Researcher: The target is an acylphosphatase from Candidatus Woesearchaeota, and the sequence may be only one domain of it: MPDKCVRLVITGKVQGVGFREFARQRADCLSIKGYVRNRRDGSLEILALGDEKAVNSFIKECRRGPLMTHIEGFKESAADPAECSSDEDEDGFYVRGL
The binder is a minibinder of 84 residues, mostly three helices joined by loops, and it starts as: SLASFFSEDFLEEIRAVASFLREAVENPSEEAYRKAREIKEKAKHHREASKKNKIYAALDAIVEKIADRLMRLFERNGIAEPSQ

In silico complex, binder last:
Amino acid sequence: MPDKCVRLVITGKVQGVGFREFARQRADCLSIKGYVRNRRDGSLEILALGDEKAVNSFIKECRRGPLMTHIEGFKESAADPAECSSDEDEDGFYVRGL
Amino acid sequence: SLASFFSEDFLEEIRAVASFLREAVENPSEEAYRKAREIKEKAKHHREASKKNKIYAALDAIVEKIADRLMRLFERNGIAEPSQ
């Protein structure tokens, strides 16, 4: 089955609106591995690894975002699967700090 | 307490919604109506997509109803979305 690994960089009103929990919840539903974190420049970074159809669905959900999000920019680029893991024994999607 | 069941990130969303609701009631406008409609539609979609977490689905349902009620209140007072 084809896997897809992407980096999303999302700009706008994307911090302080619950986006990290939104992403974690959607990733759990879609069996996406990776992480979400706030960047110091106010953007949101997501790494997502999973089945291609699941990753595409996850991206669509992130373009919609949580209730109070206002997205001004949404950049998608290919990423290395090794970047989606922080621990060899850890599966899943996690929230990273700043 | 209920606060221990929610991540700080989820509480961020709830605080942002509450702030919007207070502002919309204090400063009614066509822009506030448009935002309430957006929130209603997002909450409906979130609830349909969030079937695994009953607490989050219940919160989305509450937000959807509150946004709908706010829109109806605005409409009764002559406030609606601009026609473009």
Which part of the target matters here?

Modeller: A patch built from helix and loop. The target's helices supply R20, E21, F22, R24, Q25, R26, C29, E61 and R64. Its loops supply G16, V17 and G18 on one side and G65, P66, L67, M68, T69 and H70 on the other, with V95 on a strand. So a binder meets several arginines, two acids, a greasy spot at L67 and M68, and loop backbone that can hydrogen-bond.

Researcher: How far can the outcomes be trusted?

Modeller: They are computed, not measured: a structure prediction model supplies the poses, and its score for the interface, not a lab assay, decides whether a variant counts as better or worse. For the starting design it doesn't settle on a pose it trusts, so at first there are no contacts to reason from.

Researcher: The first variant carries three mutations: S to N at position 7, in a loop, and K to F at position 42 and A to I at position 43, both on helix 2. Do they confer improved recognition of the target?

Modeller: No, recognition is predicted to worsen, and the starting design stays the reference. Neither version has a trustworthy pose, so no contact explains it. F42 and I43 do swap a charge and a small side chain for larger greasy ones, which may suit a patch this rich in charge poorly, but the three changes can't be separated.

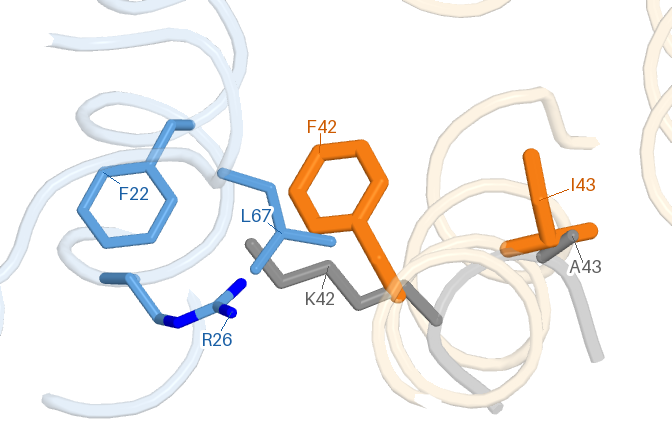
Close-up of K42F and A43I, with the old side chains in gray, the new ones in orange and the target's F22, R26 and L67 in blue. Each close-up shows one of several predicted models, with close polar atoms joined by dashes; the text goes by what most predictions agree on, which may be fewer bonds.

Researcher: Next, on helix 1, E to N at position 12 together with F to K at position 20. Would the binder bind better or worse?

Modeller: Worse, by the prediction. There is still no reliable pose on either side. One mutation removes a negative charge and the other replaces an aromatic ring with a positive charge; with so many arginines on the target, both shifts plausibly hurt, though the pair doesn't say which matters more.

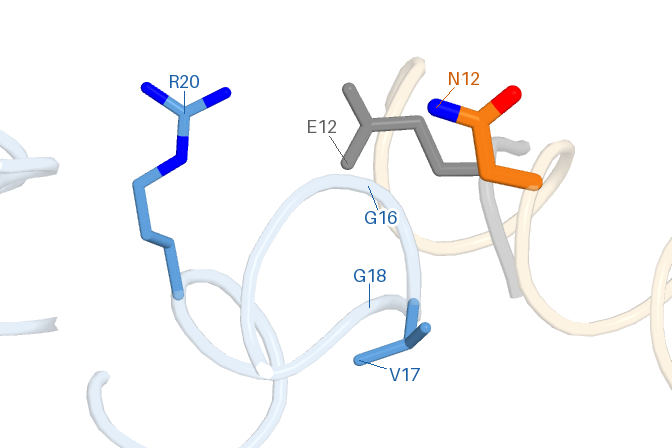
Close-up of E12N, with the target's G16, V17, G18 and R20 drawn.

Researcher: E to Y at position 13, also on helix 1, and nothing else. A gain or a loss for binding?

Modeller: A loss, as modelled, and this time a single mutation is responsible. The contacts remain undefined, so the reason is a guess: Y13 gives up the acid's negative charge and is much bulkier.

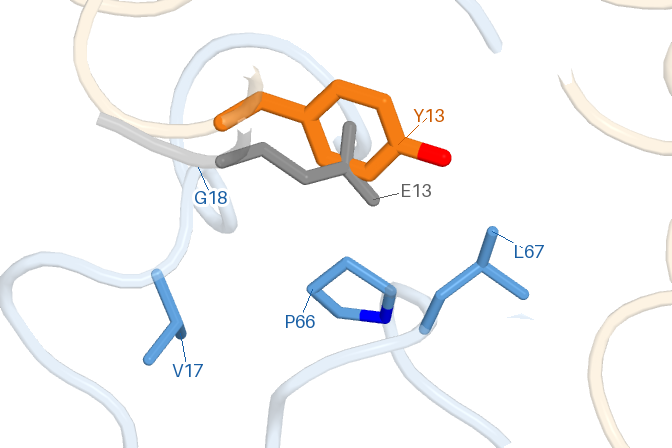
Close-up of E13Y, with the target's V17, G18, P66 and L67 drawn.

Researcher: I to F at position 39, on helix 2. Is that an upgrade over the best design so far?

Modeller: No, it's a predicted downgrade. Both side chains are greasy, so the likeliest difference is size: F39 is larger and may not fit. Without a dependable pose, that stays tentative.

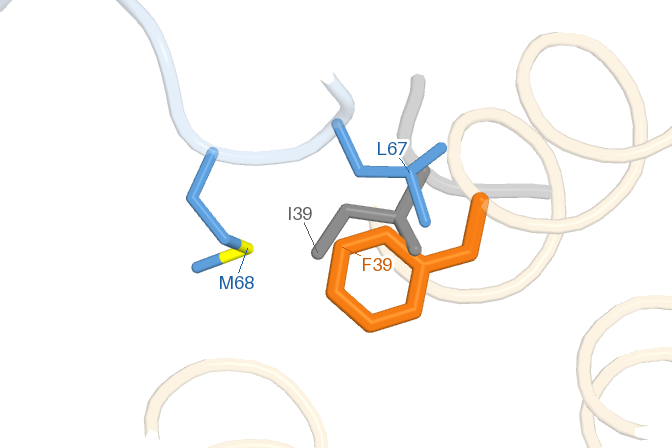
Close-up of I39F, with the target's L67 and M68 drawn.

Researcher: K to P at position 65, on helix 3. Does recognition improve?

Modeller: Yes, it is predicted to improve, and P65 is carried forward. The model now commits to a pose, yet P65 itself has no lasting contact with the target. The benefit must be indirect, perhaps through the binder's own shape, since proline is unusually rigid. The contacts don't settle it.

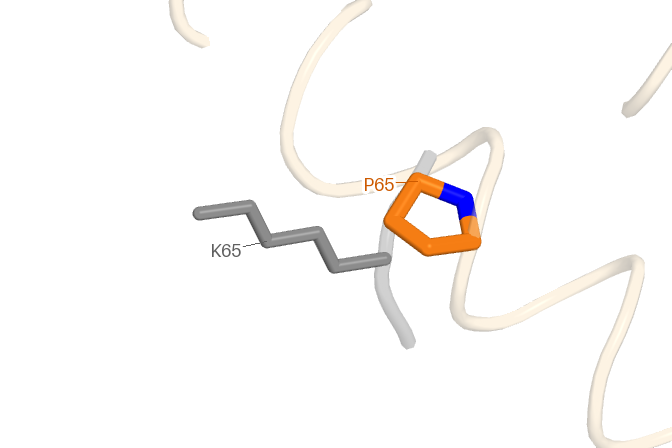
Close-up of K65P, where no target residue is close enough to be drawn.

Researcher: With a pose to read, take D to S at position 9 plus V to A at position 17, both on helix 1. Better or worse?

Modeller: Far worse, according to the model, and the trusted pose disappears. In the best design so far, D9 forms a salt bridge with the target's R20 and also rests against E21, while V17 sits against L67 and M68. S9 has no charge to pair with R20, and A17 offers less greasy surface. Either loss could matter; the variant doesn't divide the blame.

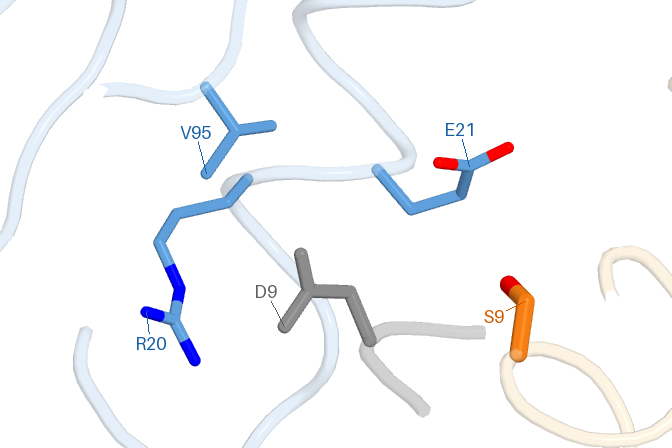
Close-up of D9S, laid onto the earlier design's pose, with the target's R20, E21 and V95 drawn.

Researcher: F to L at position 10, the neighbor of D9, by itself. Gain or loss?

Modeller: A predicted loss. F10 lies against the target's E21, and with L10 no reliable pose remains. Leucine is greasy too but lacks the flat aromatic ring, so the ring probably matters here.

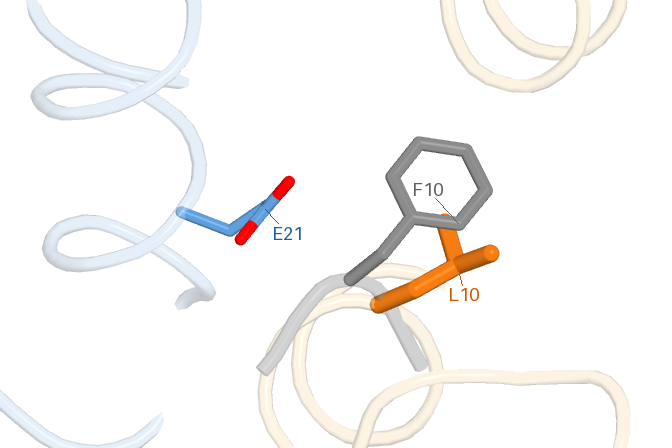
Close-up of F10L, with the target's E21 drawn.

Researcher: Back to position 39, now I to V. An upgrade over the best design so far?

Modeller: Yes, it's a predicted upgrade, and V39 is kept. Oddly, the contact gets thinner: I39 packs against M68, whereas V39 only grazes L67 and M68. More contact is clearly not the explanation. A slimmer side chain may simply fit better, which agrees with the poor showing of the larger F39.

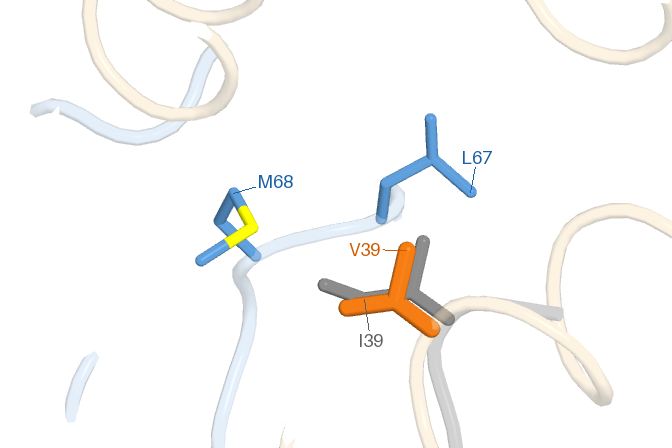
Close-up of I39V, with the target's L67 and M68 drawn.

Researcher: H to I at position 46, further along helix 2. Does that help recognition?

Modeller: No, recognition is predicted to get much worse. H46 nestles against the target's F22, P66 and L67, and its side chain hydrogen-bonds to the backbone of G65. I46 is greasy enough for the first job but cannot make that hydrogen bond, and the confident pose is lost. As a lone mutation, it points directly at the histidine.

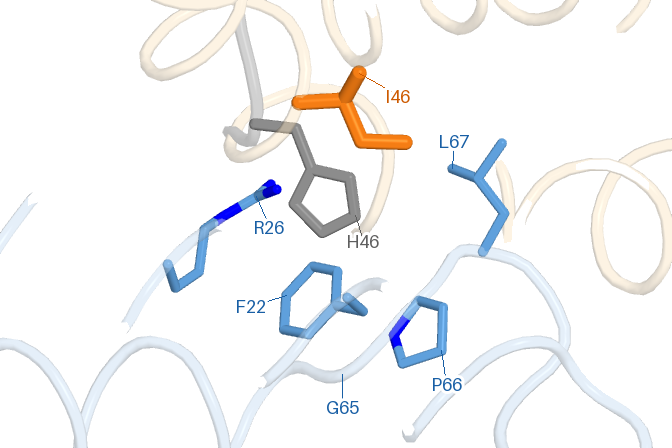
Close-up of H46I, laid onto the earlier design's pose, with the target's F22, R26, G65, P66 and L67 drawn.

Researcher: A to M at position 16 on helix 1, with A to S at position 43 on helix 2. Would this bind better or worse?

Modeller: Worse, by prediction, though the pose holds. M16 still touches M68 as A16 does, and S43 brushes L67 just as lightly as A43. The damage shows next door: E12 loses its hydrogen bond to the backbone of G18, and E13 no longer packs against P66. The longer M16 may crowd its neighbors, but S43 came along too.

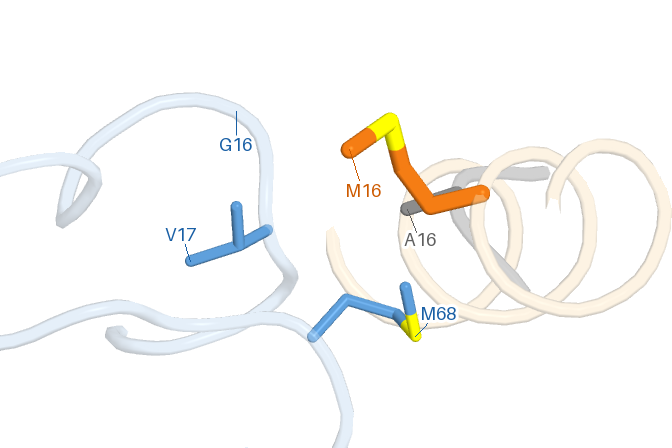
Close-up of A16M, with the target's G16, V17 and M68 drawn.

Researcher: Three together: E to S at position 13, K to A at position 35 and K to L at position 42. A gain or a loss?

Modeller: A large loss in the model, with no trusted pose left. Beforehand, E13 packs against P66 and hydrogen-bonds to the backbone of L67, K35 lies on M68, and K42 packs against L67 while hydrogen-bonding to the backbone of R64, P66 and T69. L42 can't form those hydrogen bonds, a likely part of the harm, but the other two changes are not cleared.

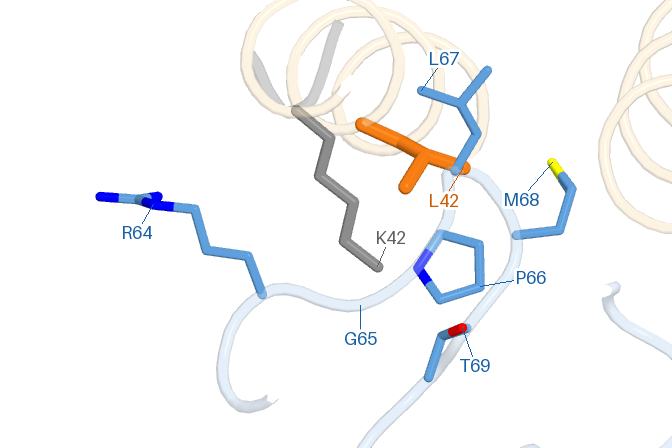
Close-up of K42L, laid onto the earlier design's pose, with the target's R64, G65, P66, L67, M68 and T69 drawn.

Researcher: Then a polar replacement: K to Q at position 42, with F to L at position 20. Is it an upgrade?

Modeller: No, it's a steep downgrade as predicted. Q42 can hydrogen-bond, but it is shorter than lysine and uncharged, so it may not replace K42's links to the loop backbone. Meanwhile L20 lacks the aromatic ring that F20 rests on M68. The pose is lost, and the two effects stay tangled.

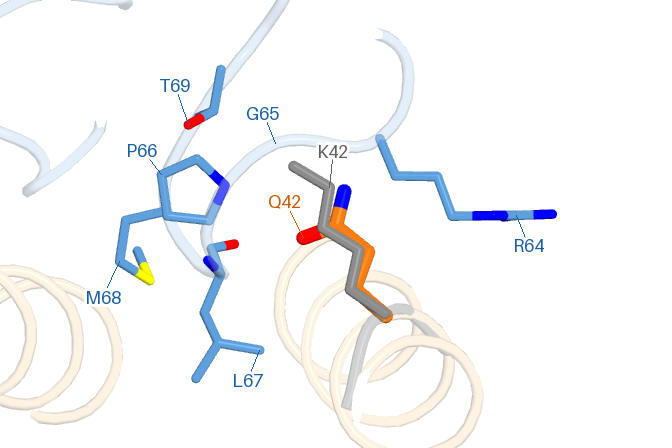
Close-up of K42Q, laid onto the earlier design's pose, with the target's R64, G65, P66, L67, M68 and T69 drawn.

Researcher: S to R at position 7, E to W at position 13, and Y to D at position 56 on helix 3. Does recognition improve?

Modeller: No, it is expected to worsen badly. The best design so far has S7 hydrogen-bonded to E21, E13 in its place by P66 and L67, and Y56 packed against E21 and Q25 with a hydrogen bond to the backbone of F22. None of this survives in a pose the model trusts. D56 would put a negative charge near the target's E21, a plausible problem, but the mutations arrive as a set.

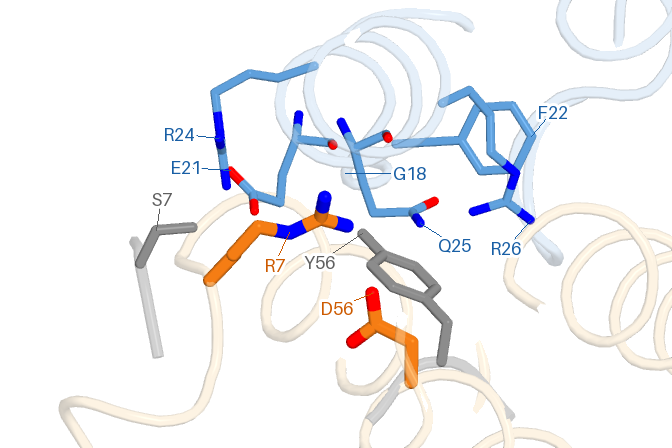
Close-up of Y56D and S7R, laid onto the earlier design's pose, with the target's G18, E21, F22, R24, Q25 and R26 drawn.

Researcher: The other acid, then: Y to E at position 56, with E to A at position 13 and F to M at position 20. Better or worse?

Modeller: Much worse, the model says, and again without a dependable pose. E56 raises the same concern about charge beside E21 and also lacks the ring. A13 can't make E13's hydrogen bond to the L67 backbone, and M20 is greasy but not aromatic. Any of these could contribute.

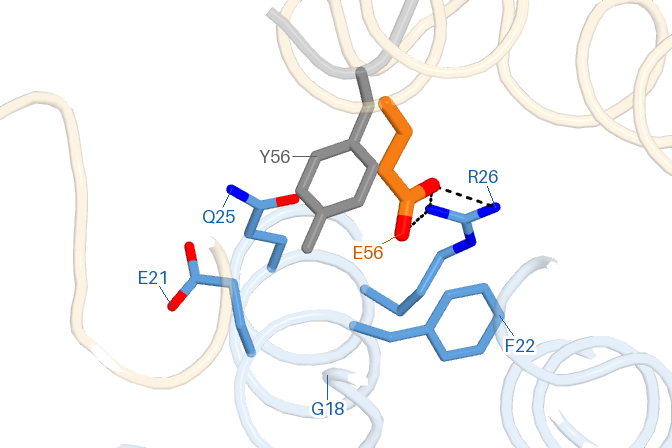
Close-up of Y56E, with the target's G18, E21, F22, Q25 and R26 drawn.

Researcher: E to T at position 13, plus N to T at position 53, in the loop before helix 3. Gain or loss?

Modeller: A heavy loss, as computed. T13 can hydrogen-bond but is shorter than glutamate and has no charge, so E13's contacts with P66 and L67 may be out of its reach. N53 packs against the target's Q25, and that contact goes as well. The pose fails, and position 53 can't be judged separately.

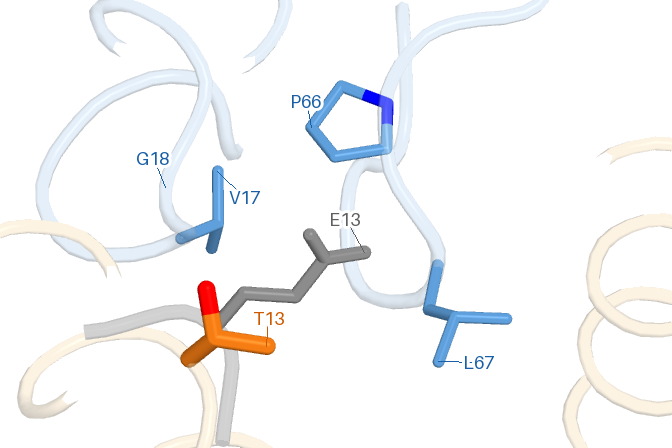
Close-up of E13T, with the target's V17, G18, P66 and L67 drawn.

Researcher: N to A at position 53, now with D to Y at position 60 on helix 3. An upgrade over the best design so far?

Modeller: Yes, a predicted upgrade, and both mutations are carried forward. D60 merely grazes L67, while Y60 packs against it; an aromatic ring suits a greasy leucine better than a charged acid does. A53 touches Q25 more lightly than N53. Elsewhere, H45 gains packing and a hydrogen bond with E61, and H46 shifts from P66 and L67 toward R64. Y56 loses its hydrogen bond to the F22 backbone. Y60 is the natural candidate for the gain, but it isn't isolated.

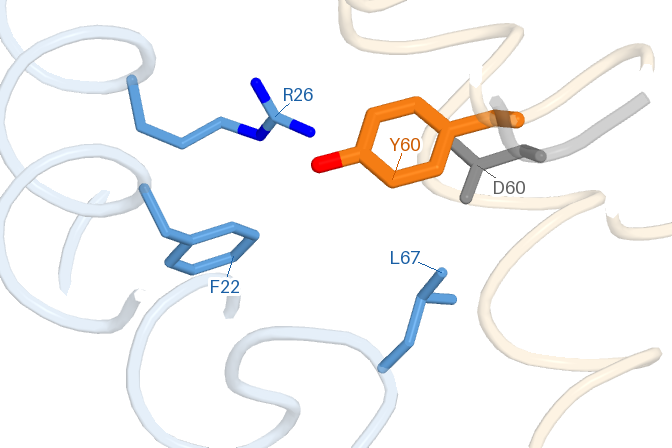
Close-up of D60Y, with the target's F22, R26 and L67 drawn.

Researcher: L to F at position 21, K to G at position 52 and N to A at position 77: the end of helix 1, a loop and helix 3. Do they improve recognition?

Modeller: Yes, recognition is predicted to improve, and all three stay. None of these positions holds a lasting contact with the target, before or after, and S7 even loses its hydrogen bond to E21. The contacts leave the gain unexplained; an effect within the binder is possible.

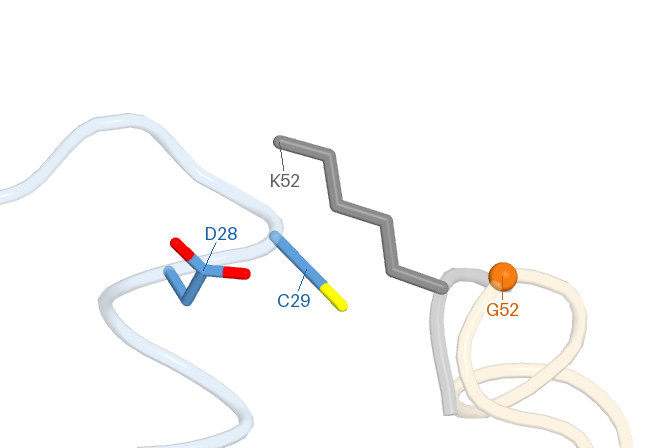
Close-up of K52G, with the target's D28 and C29 drawn.

Researcher: K to T at position 35 on helix 2, with F to I at position 74 on helix 3. Would it bind better or worse?

Modeller: Better, by the prediction, so both are kept. K35 packs against M68, whereas T35 scarcely reaches it, and position 74 doesn't touch the target in either form. A lysine beside a greasy methionine may be no great asset, but the interface doesn't really account for the gain, nor does it say which mutation brings it.

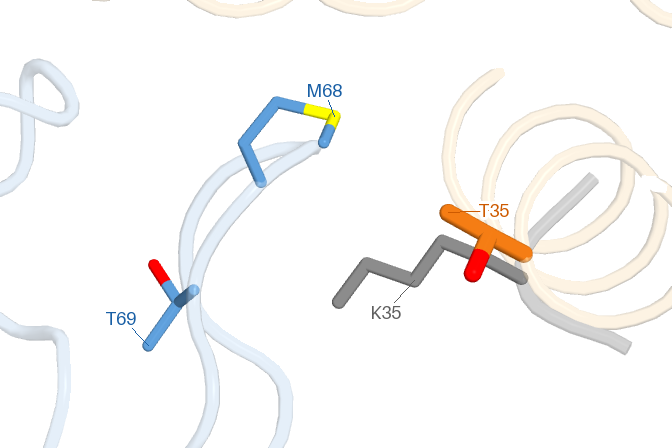
Close-up of K35T, with the target's M68 and T69 drawn.

Researcher: Which design ends up on top?

Modeller: This latest one, predicted to be far better than the start and with a confident interface. It combines K65P, I39V, N53A, D60Y, L21F, K52G, N77A, K35T and F74I: SLASFFSEDFLEEIRAVASFFREAVENPSEEAYRTAREVKEKAKHHREASKGAKIYAALYAIVEPIADRLMRLIERAGIAEPSQ

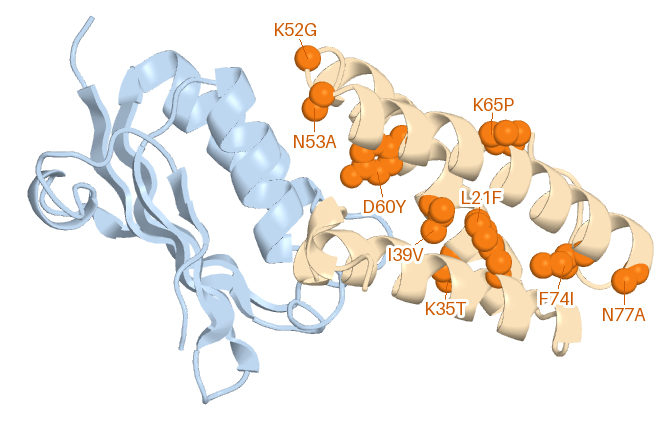
The whole final complex, with the target in pale blue, the binder in pale orange and the side chains that differ from the start as orange spheres.

Researcher: So what does this target want from a binder?

Modeller: The predictions favor acids on helix 1. D9 and E12 both form salt bridges with the target's R20, and E13 hydrogen-bonds to the backbone of L67. At position 13, Y alone did worse, and S, W, A and T all fell in variants with other mutations, so keeping E is the safest reading. F10 should stay aromatic, since L alone lost ground.

Researcher: And the greasy part?

Modeller: L67 and M68 favor fitted, greasy contacts: V17, F20 and V39, with Y60 and V63 from helix 3. Bigger is not better by default, as F39 shows. K, L and M at position 20 all did worse, though always in company.

Researcher: What about helix 2 and the polar contacts?

Modeller: K42 serves the loop backbone at R64, P66 and T69; F, L and Q all did worse there, again never alone. H46 has the clearest case, because I alone cost a great deal. It now contacts F22, R26, R64 and G65, while H45 pairs with E61 and R64. Y56 hydrogen-bonds to E21 and R24, and swaps to D or E, always bundled, went badly.

Researcher: What should be avoided?

Modeller: Stripping charge from helix 1, placing acids at position 56, and trading the polar side chains at 42 and 46 for greasy ones. Also avoid judging by contact alone: several predicted gains came with thinner contacts or at positions that never touch the target, so the binder's own framework deserves attention too.